Client: A phenylalanine on a strand of my target, the Thermotogaceae CRISPR system Cms protein Csm4, faces a minibinder. How do they fit together?

Target: MIGVRLLVKMSFRSGFRVGRGNETDSTLPTIHSDTIYGAVVYHAFKWSEKAEDFARKLKVSSLLFVRGDRLLVPKPFLYNTYSLEEDDEESPKELKKASYVFLDKLADYRSIKEASGAVCKENPVEIVRIPRNSLDRITSSSNLYFVEVAFVKEGFTPAFLAEFPDEYEDLFKTAVKSLGDSGIGADSTYGYGLFNAEFENAPDFPEEGEYYLTLSLFVPSTEERAKINEGYYRIIKRRGVKHDEMKVKKELFYVQEGSVFPFKPEGRGVLKIEDYFVQTSPLCVAFGGDRK

Starting binder: GDEDSKNGVSISLDEDLDLEIKNNGSGLSEKAVKIIVDFYTVLFDNEDADPEEIREAFKKMAERLEEALEDDDDPPPIDVSAILFS

Predicted starting complex, target first:
């Protein structure tokens, strides 16, 4: 199967709101790959009878960012390598606060000094509390409450990576443009989650290396689960909302993007749960070791 | 949280049923690894994760880890207090 890998730039017209699963007034400062995947697939089904085959062969990353011409990827959870031991107070603080690293500096992620030079020191997203009013029909009073909105800071462009068979390039682009017009996440009626899409070929990544950084959520296979502690990882629970239906998806556990393994995570492919599809296999970038 | 959590695994399940697992990849004994992997089997093999099954498996993992740490003459690589609902 001949595949295509695209970088999709999502220029939000305002901010975005993606729920934390257990709160209605908060937002995440990122969009996990499960939300992106579900939204793209939902829109693909509006445009093609082949959308199921496309869904089974689509992989996306979680939200990434571009600054200038440089792609930012999730900061590796590589805390206990001998090269990342703390020996400079100022450098470790910036390293701990950063959420993203420059892809073109990922090979330098081998010592505290080099890792501190690889991080993006400014977080690309600011969460802003925005007041809203509601009328309480029981008390007959106006209630002031706040919702969080995630805004992308000046100089950053939100993006994600996608891989799929080349025969689906037109469907993919149509689905993403359709999604941008309807909005990803919550509150599209307030203008949140609406975006203009631009498509580029993805930058080259190392495909082989000492370590593999995950760019998506994934569900490990049985074999991978047995060796999961060879890596540096976090596991999170996701209780998403079915796109456009405001109904809760079944809860699943994922290894989070930003995890690092000495083997290439493959996951369990695309699963069908009830009436929706789930991406369990991550996109990855190799780093470390001898590469040319 | 602990400043500079470079040792072992941090596992917590809060009252609101949010589960957070962080692993820094350091120092786990083979026995502790097997106990944790058994718990992960419940998490990842269940496409519609049952909250009661997860709570039972978490409790069992916490008990097994506590026993394993009592018999260990090396410092434990896991924060035991973060495993319990307290």
């Amino acid at each position: 199967m001949i595949g295509v890998r695209l970088l999709v730039k999502m220029s939000f017209r305002s901010g975005f709101r993606v729920g934390r699963g257990n709160e209605t007034d908060s937002t995440l400062p990122t969009i996990h790959s499960d939300t992106i995947y579900g939204a793209v697939v939902y829109h693909a089904f509006k445009w093609s009878e082949k959308a199921e085959d496309f869904a089974r062969k689509l992989k996306v990353s979680s939200l990434l960012f571009v600054r200038g011409d440089r792609l930012l990827v999730p900061k590796p959870f590589l805390y206990n390598t001998y090269s990342l031991e703390e020996d400079d107070e100022e450098s470790p603080k910036e390293l701990k606060k950063a959420s993203y690293v420059f892809l073109d500096k990922l090979a330098d992620y081998r010592s505290i000094k080099e890792a501190s030079g690889a991080v993006c020191k400014e977080n690309p997203v600011e969460i802003v509390r925005i007041p809203r009013n509601s009328l309480d029909r029981i008390t007959s009073s106006s209630n002031l409450y706040f919702v969080e909105v995630a805004f992308v800071k000046e100089g950053f462009t939100p993006a994600f990576l996608a891989e799929f068979p080349d025969e689906y390039e037109d469907l993919f682009k149509t689905a993403v443009k359709s999604l941008g017009d309807s909005g990803i996440g919550a509150d599209s009626t307030y203008g949140y989650g609406l975006f203009n899409a631009e498509f580029e070929n993805a930058p080259d990544f190392p495909e082989e290396g000492e370590y593999y950084l995950t760019l998506s959520l994934f569900v490990p296979s049985t074999e991978e689960r047995a060796k999961i502690n060879e890596g540096y990882y976090r596991i999170i629970k996701r209780r998403g909302v079915k796109h456009d239906e405001m109904k809760v998806k079944k809860e699943l556990f994922y290894v989070q993007e930003g995890s690092v393994f000495p083997f290439k995570p493959e996951g369990r492919g695309v699963l069908k749960i009830e009436d929706y599809f789930v991406q369990t296999s991550p996109l990855c970038v190799a780093f470390g070791g001898d590469r040319k | 949280g602990d400043e500079d959590s470079k040792n072992g695994v941090s596992i917590s399940l809060d009252e609101d049923l949010d589960l957070e697992i962080k692993n820094n990849g350091s120092g786990l004994s083979e026995k502790a690894v097997k106990i944790i992997v058994d718990f992960y089997t419940v998490l990842f093999d269940n496409e519609d994760a049952d909250p009661e099954e997860i709570r039972e498996a978490f409790k069992k993992m916490a008990e097994r880890l506590e026993e394993a740490l009592e018999d260990d003459d090396d410092p434990p690589p896991i924060d035991v207090s973060a495993i319990l609902f307290s």

Consultant: That is the target's F253, which meets binder L19, L43, F44 and I54. The binder's second strand pairs with the target around I235, while its first helix lays Y40 and F44 against a largely hydrophobic patch. These structures are modeled and every binding effect is a prediction, not a measurement.

Client: Evaluate the effect of binder substitution S26V on affinity.

Consultant: No discernible effect is predicted. Neither serine nor valine makes steady target contact from this loop, so the parent sequence stays.

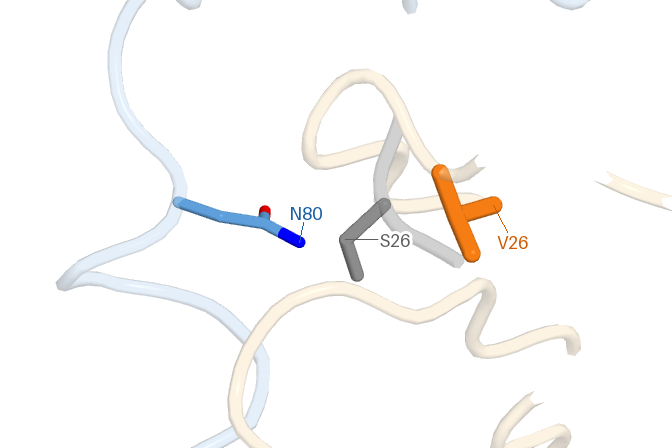
S26V with target N80, showing the old side chain gray, the new one orange and target residues blue. Dashes in these pictures mark polar contacts in a single prediction; only those that persist from model to model count as bonds in the text.

Client: What's the likely effect of N24A/F44I?

Consultant: A large predicted loss, so it is dropped. Binder N24, in a loop, only grazed the target, but F44 nestled among target V219, P220, R225, I235, F253 and Y254. The variant cannot be placed reliably. Smaller, branched isoleucine plausibly fails to replace the ring, though neither substitution is isolated.

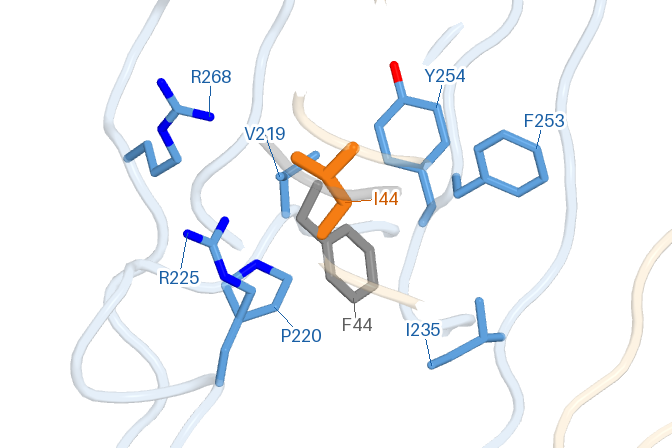
F44I with target V219, P220, R225, I235, F253 and Y254.

Client: Is binding gained or reduced with E3D?

Consultant: Neither; predicted binding is unchanged. This loop residue shortens but keeps its charge, with no lasting target contact either way. E3 stays.

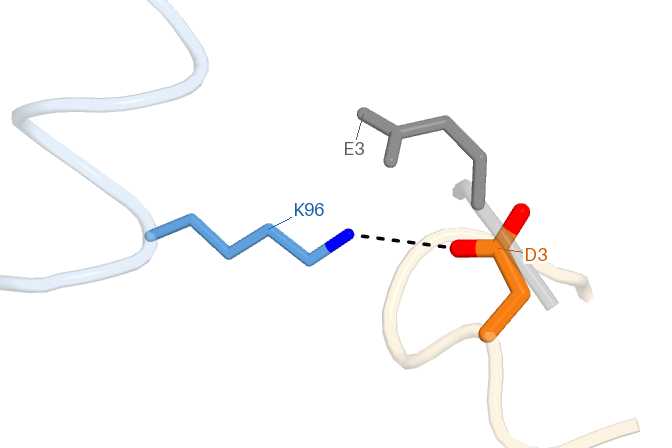
E3D with target K96.

Client: Would L17N/I36F bind any differently from the parent sequence?

Consultant: No, essentially no differently, as modeled. On the second strand, binder position 17 loses its backbone hydrogen bond to target K237. Helix position 36 only brushes target N229, even with a ring. Neither is kept.

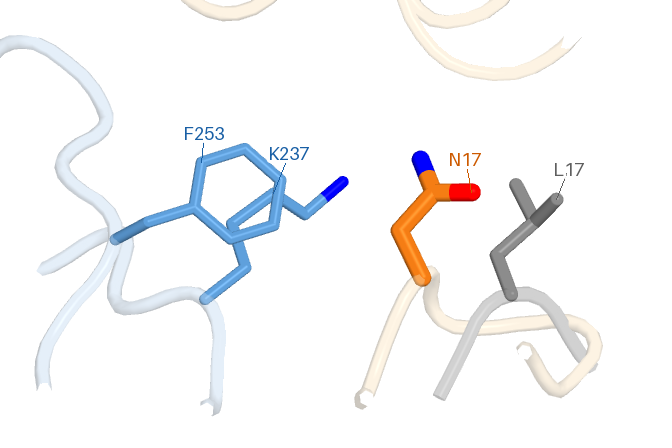
L17N with target K237 and F253, the old binder overlaid on the new pose.

Client: Evaluate the effect of K6L on affinity.

Consultant: No discernible effect is computed. Leucine, like lysine, finds no steady target partner from this loop, so K6 stays.

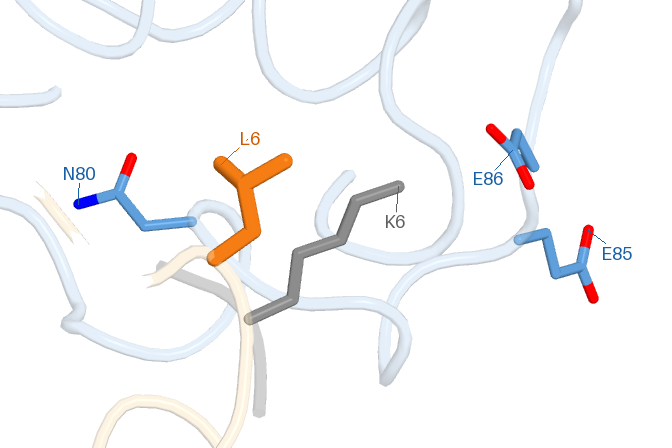
K6L with target N80, E85 and E86.

Client: What's the likely effect of K6N/K22M?

Consultant: No real change is expected. Binder position 6 remains unengaged. On the second strand, methionine removes a positive charge beside target R234 and meets target F77 instead, but binder I21 loses its backbone bond to target I235. These effects may cancel, and the parent sequence stands.

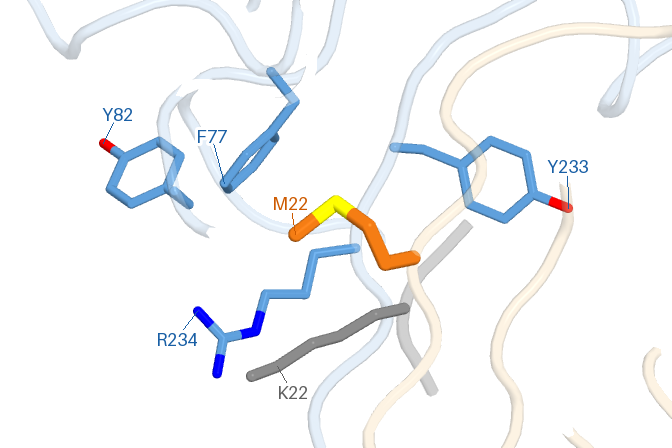
K22M with target F77, Y82, Y233 and R234.

Client: Is binding gained or reduced with D18E/K22E?

Consultant: Neither, by prediction. Binder E22 turns the like-charge pairing into a salt bridge with target R234, while strand position 18 still skims target K237. Binder I21 again loses its backbone bond, perhaps offsetting the attraction. The pair is set aside.

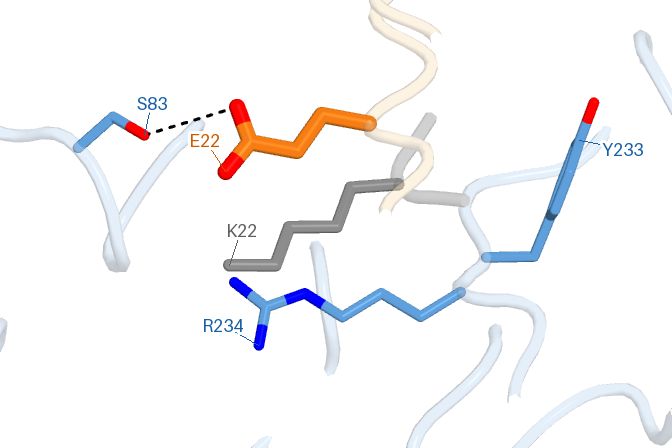
K22E with target S83, Y233 and R234.

Client: Would V9L bind any differently?

Consultant: Yes, more strongly in the prediction, and this becomes the parent sequence. Valine on the first strand had no steady target contact, whereas leucine just reaches target Y233. Its length may extend the hydrophobic packing, though so light a touch is an incomplete explanation.

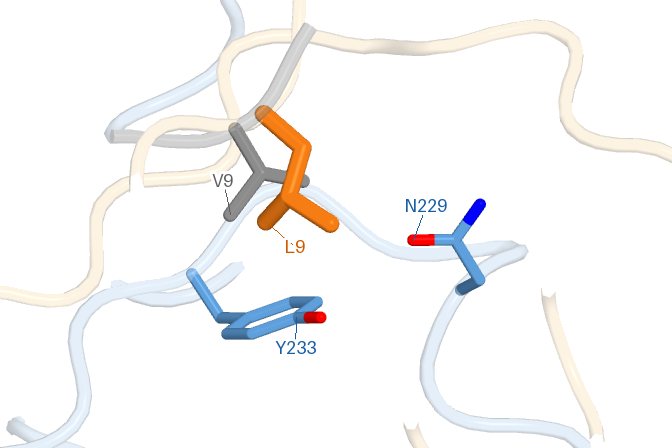
V9L with target N229 and Y233.

Client: Evaluate the effect of L9A/N46M/I54A on affinity.

Consultant: Predicted affinity decreases sharply, so the variant is dropped. Binder A9 no longer reaches target Y233, and A54, in the second helix, loses target F253. Loop residue M46 makes only glancing contact, as asparagine did. The binder shifts and gains a salt bridge from E47 to target K250. Lost hydrophobic bulk probably outweighs that, but no single substitution can be blamed.

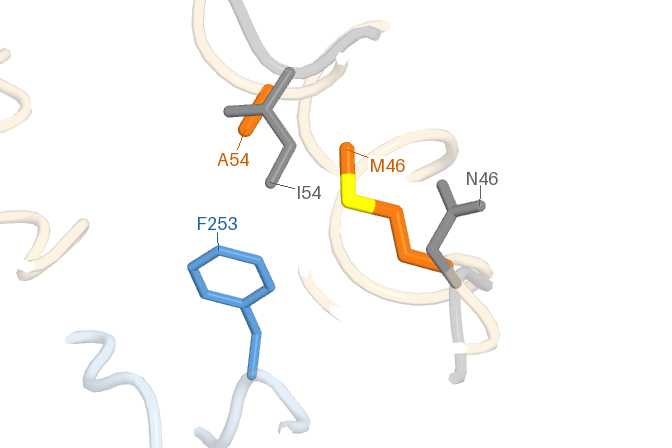
N46M/I54A with target F253.

Client: What's the likely effect of N23G/E47P?

Consultant: A predicted gain, and both loop substitutions are carried forward. Binder G23 gives up asparagine's hydrogen bonds to target N229 and G231 but keeps its backbone bond to Y233. The pose shifts, with binder N24 now bonding to target G231, and binder G25 and S26 to N229. Binder P47 keeps target L252 and trades I273 for K250. Glycine's flexibility may let one loop settle while proline stiffens the other; their shares are unknown.

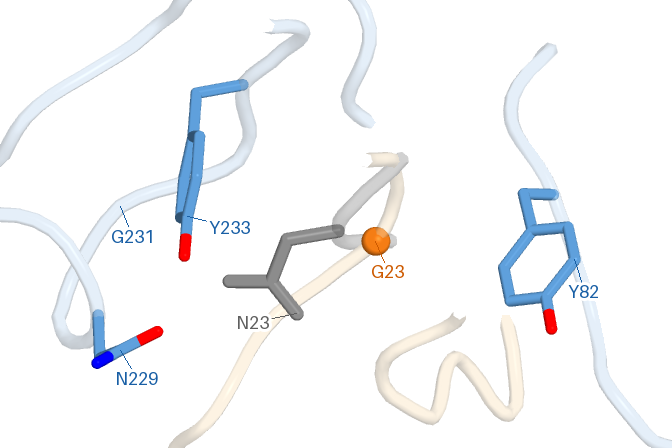
N23G with target Y82, N229, G231 and Y233.

Client: Is binding gained or reduced with L9N/N24I?

Consultant: Reduced, as modeled, so neither is kept. Polar N9 loses leucine's light contacts with target N229 and Y233. Binder I24 bonds to N229 through its backbone, but loses asparagine's hold on target G231 and Y232. The binder shifts and its strand pairing loosens. Either substitution could be responsible.

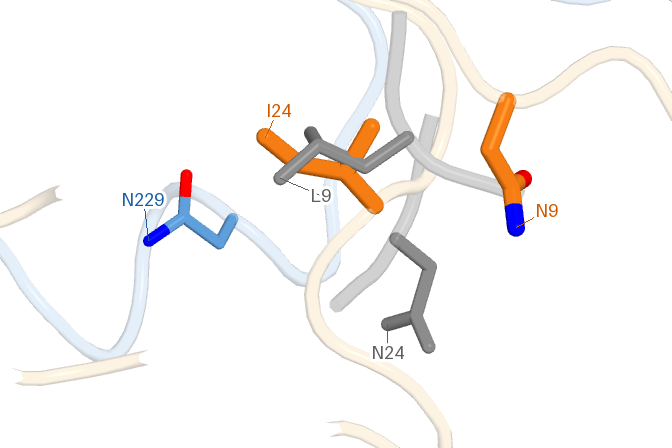
L9N/N24I with target N229, the old binder overlaid on the new pose.

Client: Would L17I/I36F bind any differently?

Consultant: No, essentially no differently in the prediction. Binder I17 loses the backbone bond to target K237, and F36 still only brushes N229. The pose shifts, adding packing against target N229 and R225 but losing backbone bonds to Y233 and I235, possibly an even trade. The parent sequence stays.

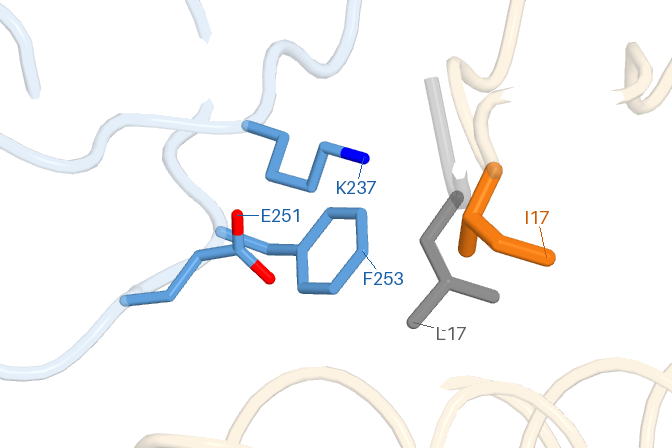
L17I with target K237, E251 and F253.

Client: Evaluate the effect of L17G/G25P/E53A on affinity.

Consultant: No discernible effect is predicted, and none is kept. Binder positions 25 and 26 lose their backbone bonds to target N229, but proline's ring rests against target E230, G231 and Y232, perhaps compensating. Binder G17 merely grazes target K237, and helix position 53 remains unengaged.

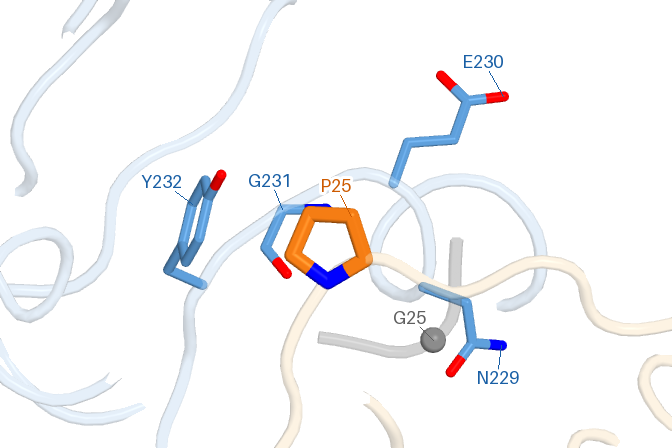
G25P with target N229, E230, G231 and Y232.

Client: What's the likely effect of K22E/A49L/P77G?

Consultant: A gain is expected, making this the parent sequence. Direct contacts explain little: binder E22 only skims target R234, where lysine packed, loop residue L49 newly brushes target E251, and loop position 77 stays unengaged. The pose shifts, however, bringing binder D16 and D18 against target R20, D18 through a salt bridge, while binder L19 leaves target F253 and I21 leaves I235. That repositioning may help, but no one substitution earns the credit.

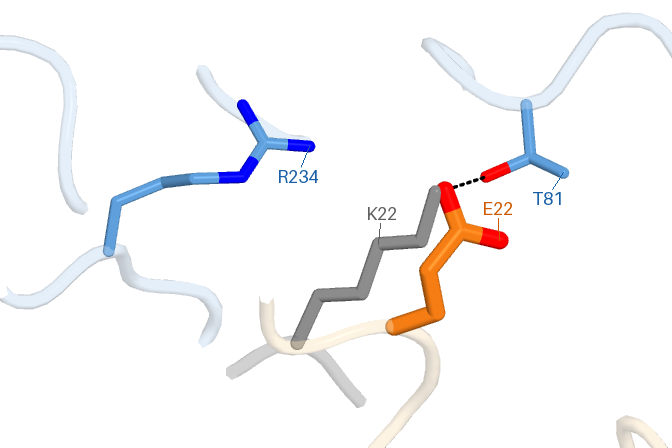
K22E with target T81 and R234, the old binder overlaid on the new pose.

Client: Is binding gained or reduced with L17A/D48G?

Consultant: Neither; computed binding is unchanged. Binder G48 loses this loop's salt bridges to target R239 and K250 but retains a backbone bond to E251. Binder A17 scarcely reaches target K237, where leucine packed, and the contacts with target R20 go. Restored strand contacts with target F253 and I235 may compensate. The parent sequence stands.

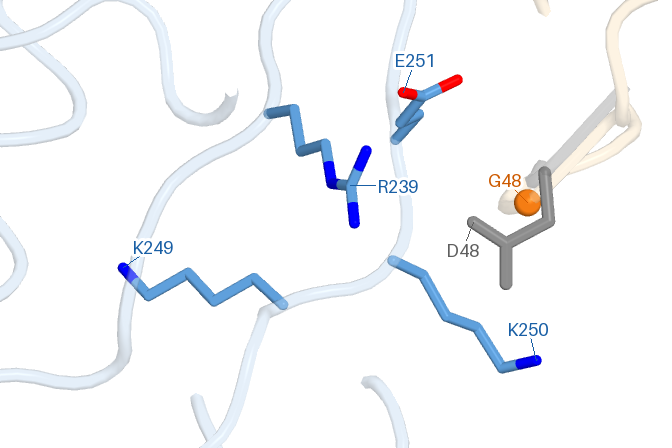
D48G with target R239, K249, K250 and E251.

Client: Would D18E/S26V bind any differently?

Consultant: No, essentially no differently, as modeled, so neither is kept. Binder V26 preserves the backbone bond to target N229, which needs no serine hydroxyl. The longer E18 loses target R20 and I236, while the shifted binder brings D4 and S5 against target Y79, perhaps balancing that.

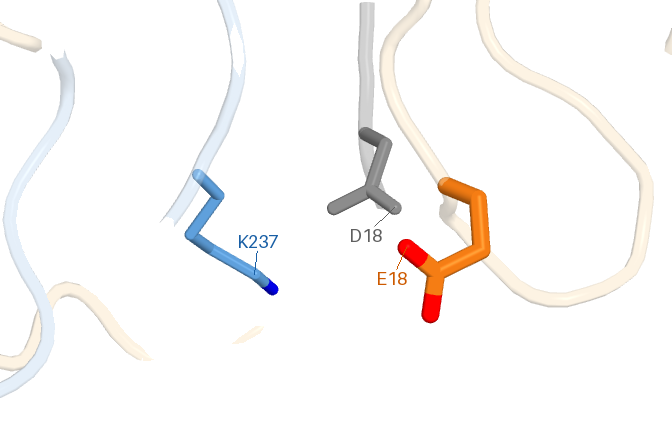
D18E with target K237, the old binder overlaid on the new pose.

Client: Which design is best overall?

Consultant: The one carrying V9L/K22E/N23G/E47P/A49L/P77G. It is predicted to bind far better than the start, with a confidently modeled interface.

Final binder: GDEDSKNGLSISLDEDLDLEIEGNGSGLSEKAVKIIVDFYTVLFDNPDLDPEEIREAFKKMAERLEEALEDDDDPPGIDVSAILFS

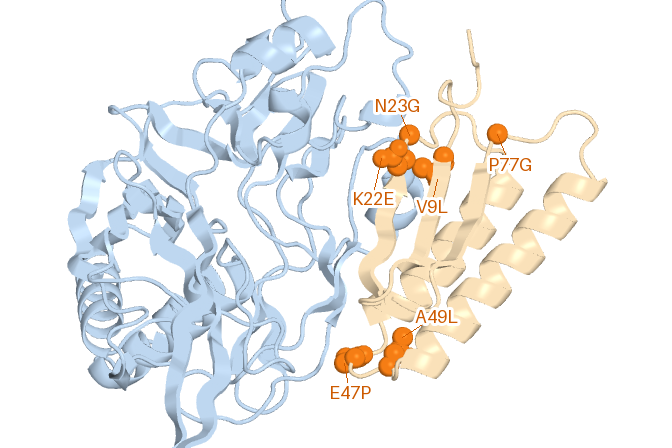
The final complex, with the target pale blue, the binder pale orange and side chains that differ from the start as orange spheres.

Client: What does this target want from a binder?

Consultant: The predictions favor a hydrophobic core: aromatic binder F44 in the patch around target I235 and F253, binder Y40 against target I228 and Y233, and bulky aliphatic L43 and I54 on F253. Beside it, binder D45 pairs with target R225 and R268. Support for Y40, L43 and D45 comes from contacts alone.

They also favor leucine at binder position 9, the only gain traced to one substitution, a strand paired with target I235, and G23 together with P47, with polar N24 and its loop bonding to the target backbone from N229 to G231. Binder E22, L49 and G77 are favored as a group.

They argue against shrinking F44 or I54 and against replacing L9 or N24, although those losses all come from combined substitutions. Salt bridges are a weaker guide: variants that add one at binder position 22, or remove them at 18 or 48, leave predicted binding about the same.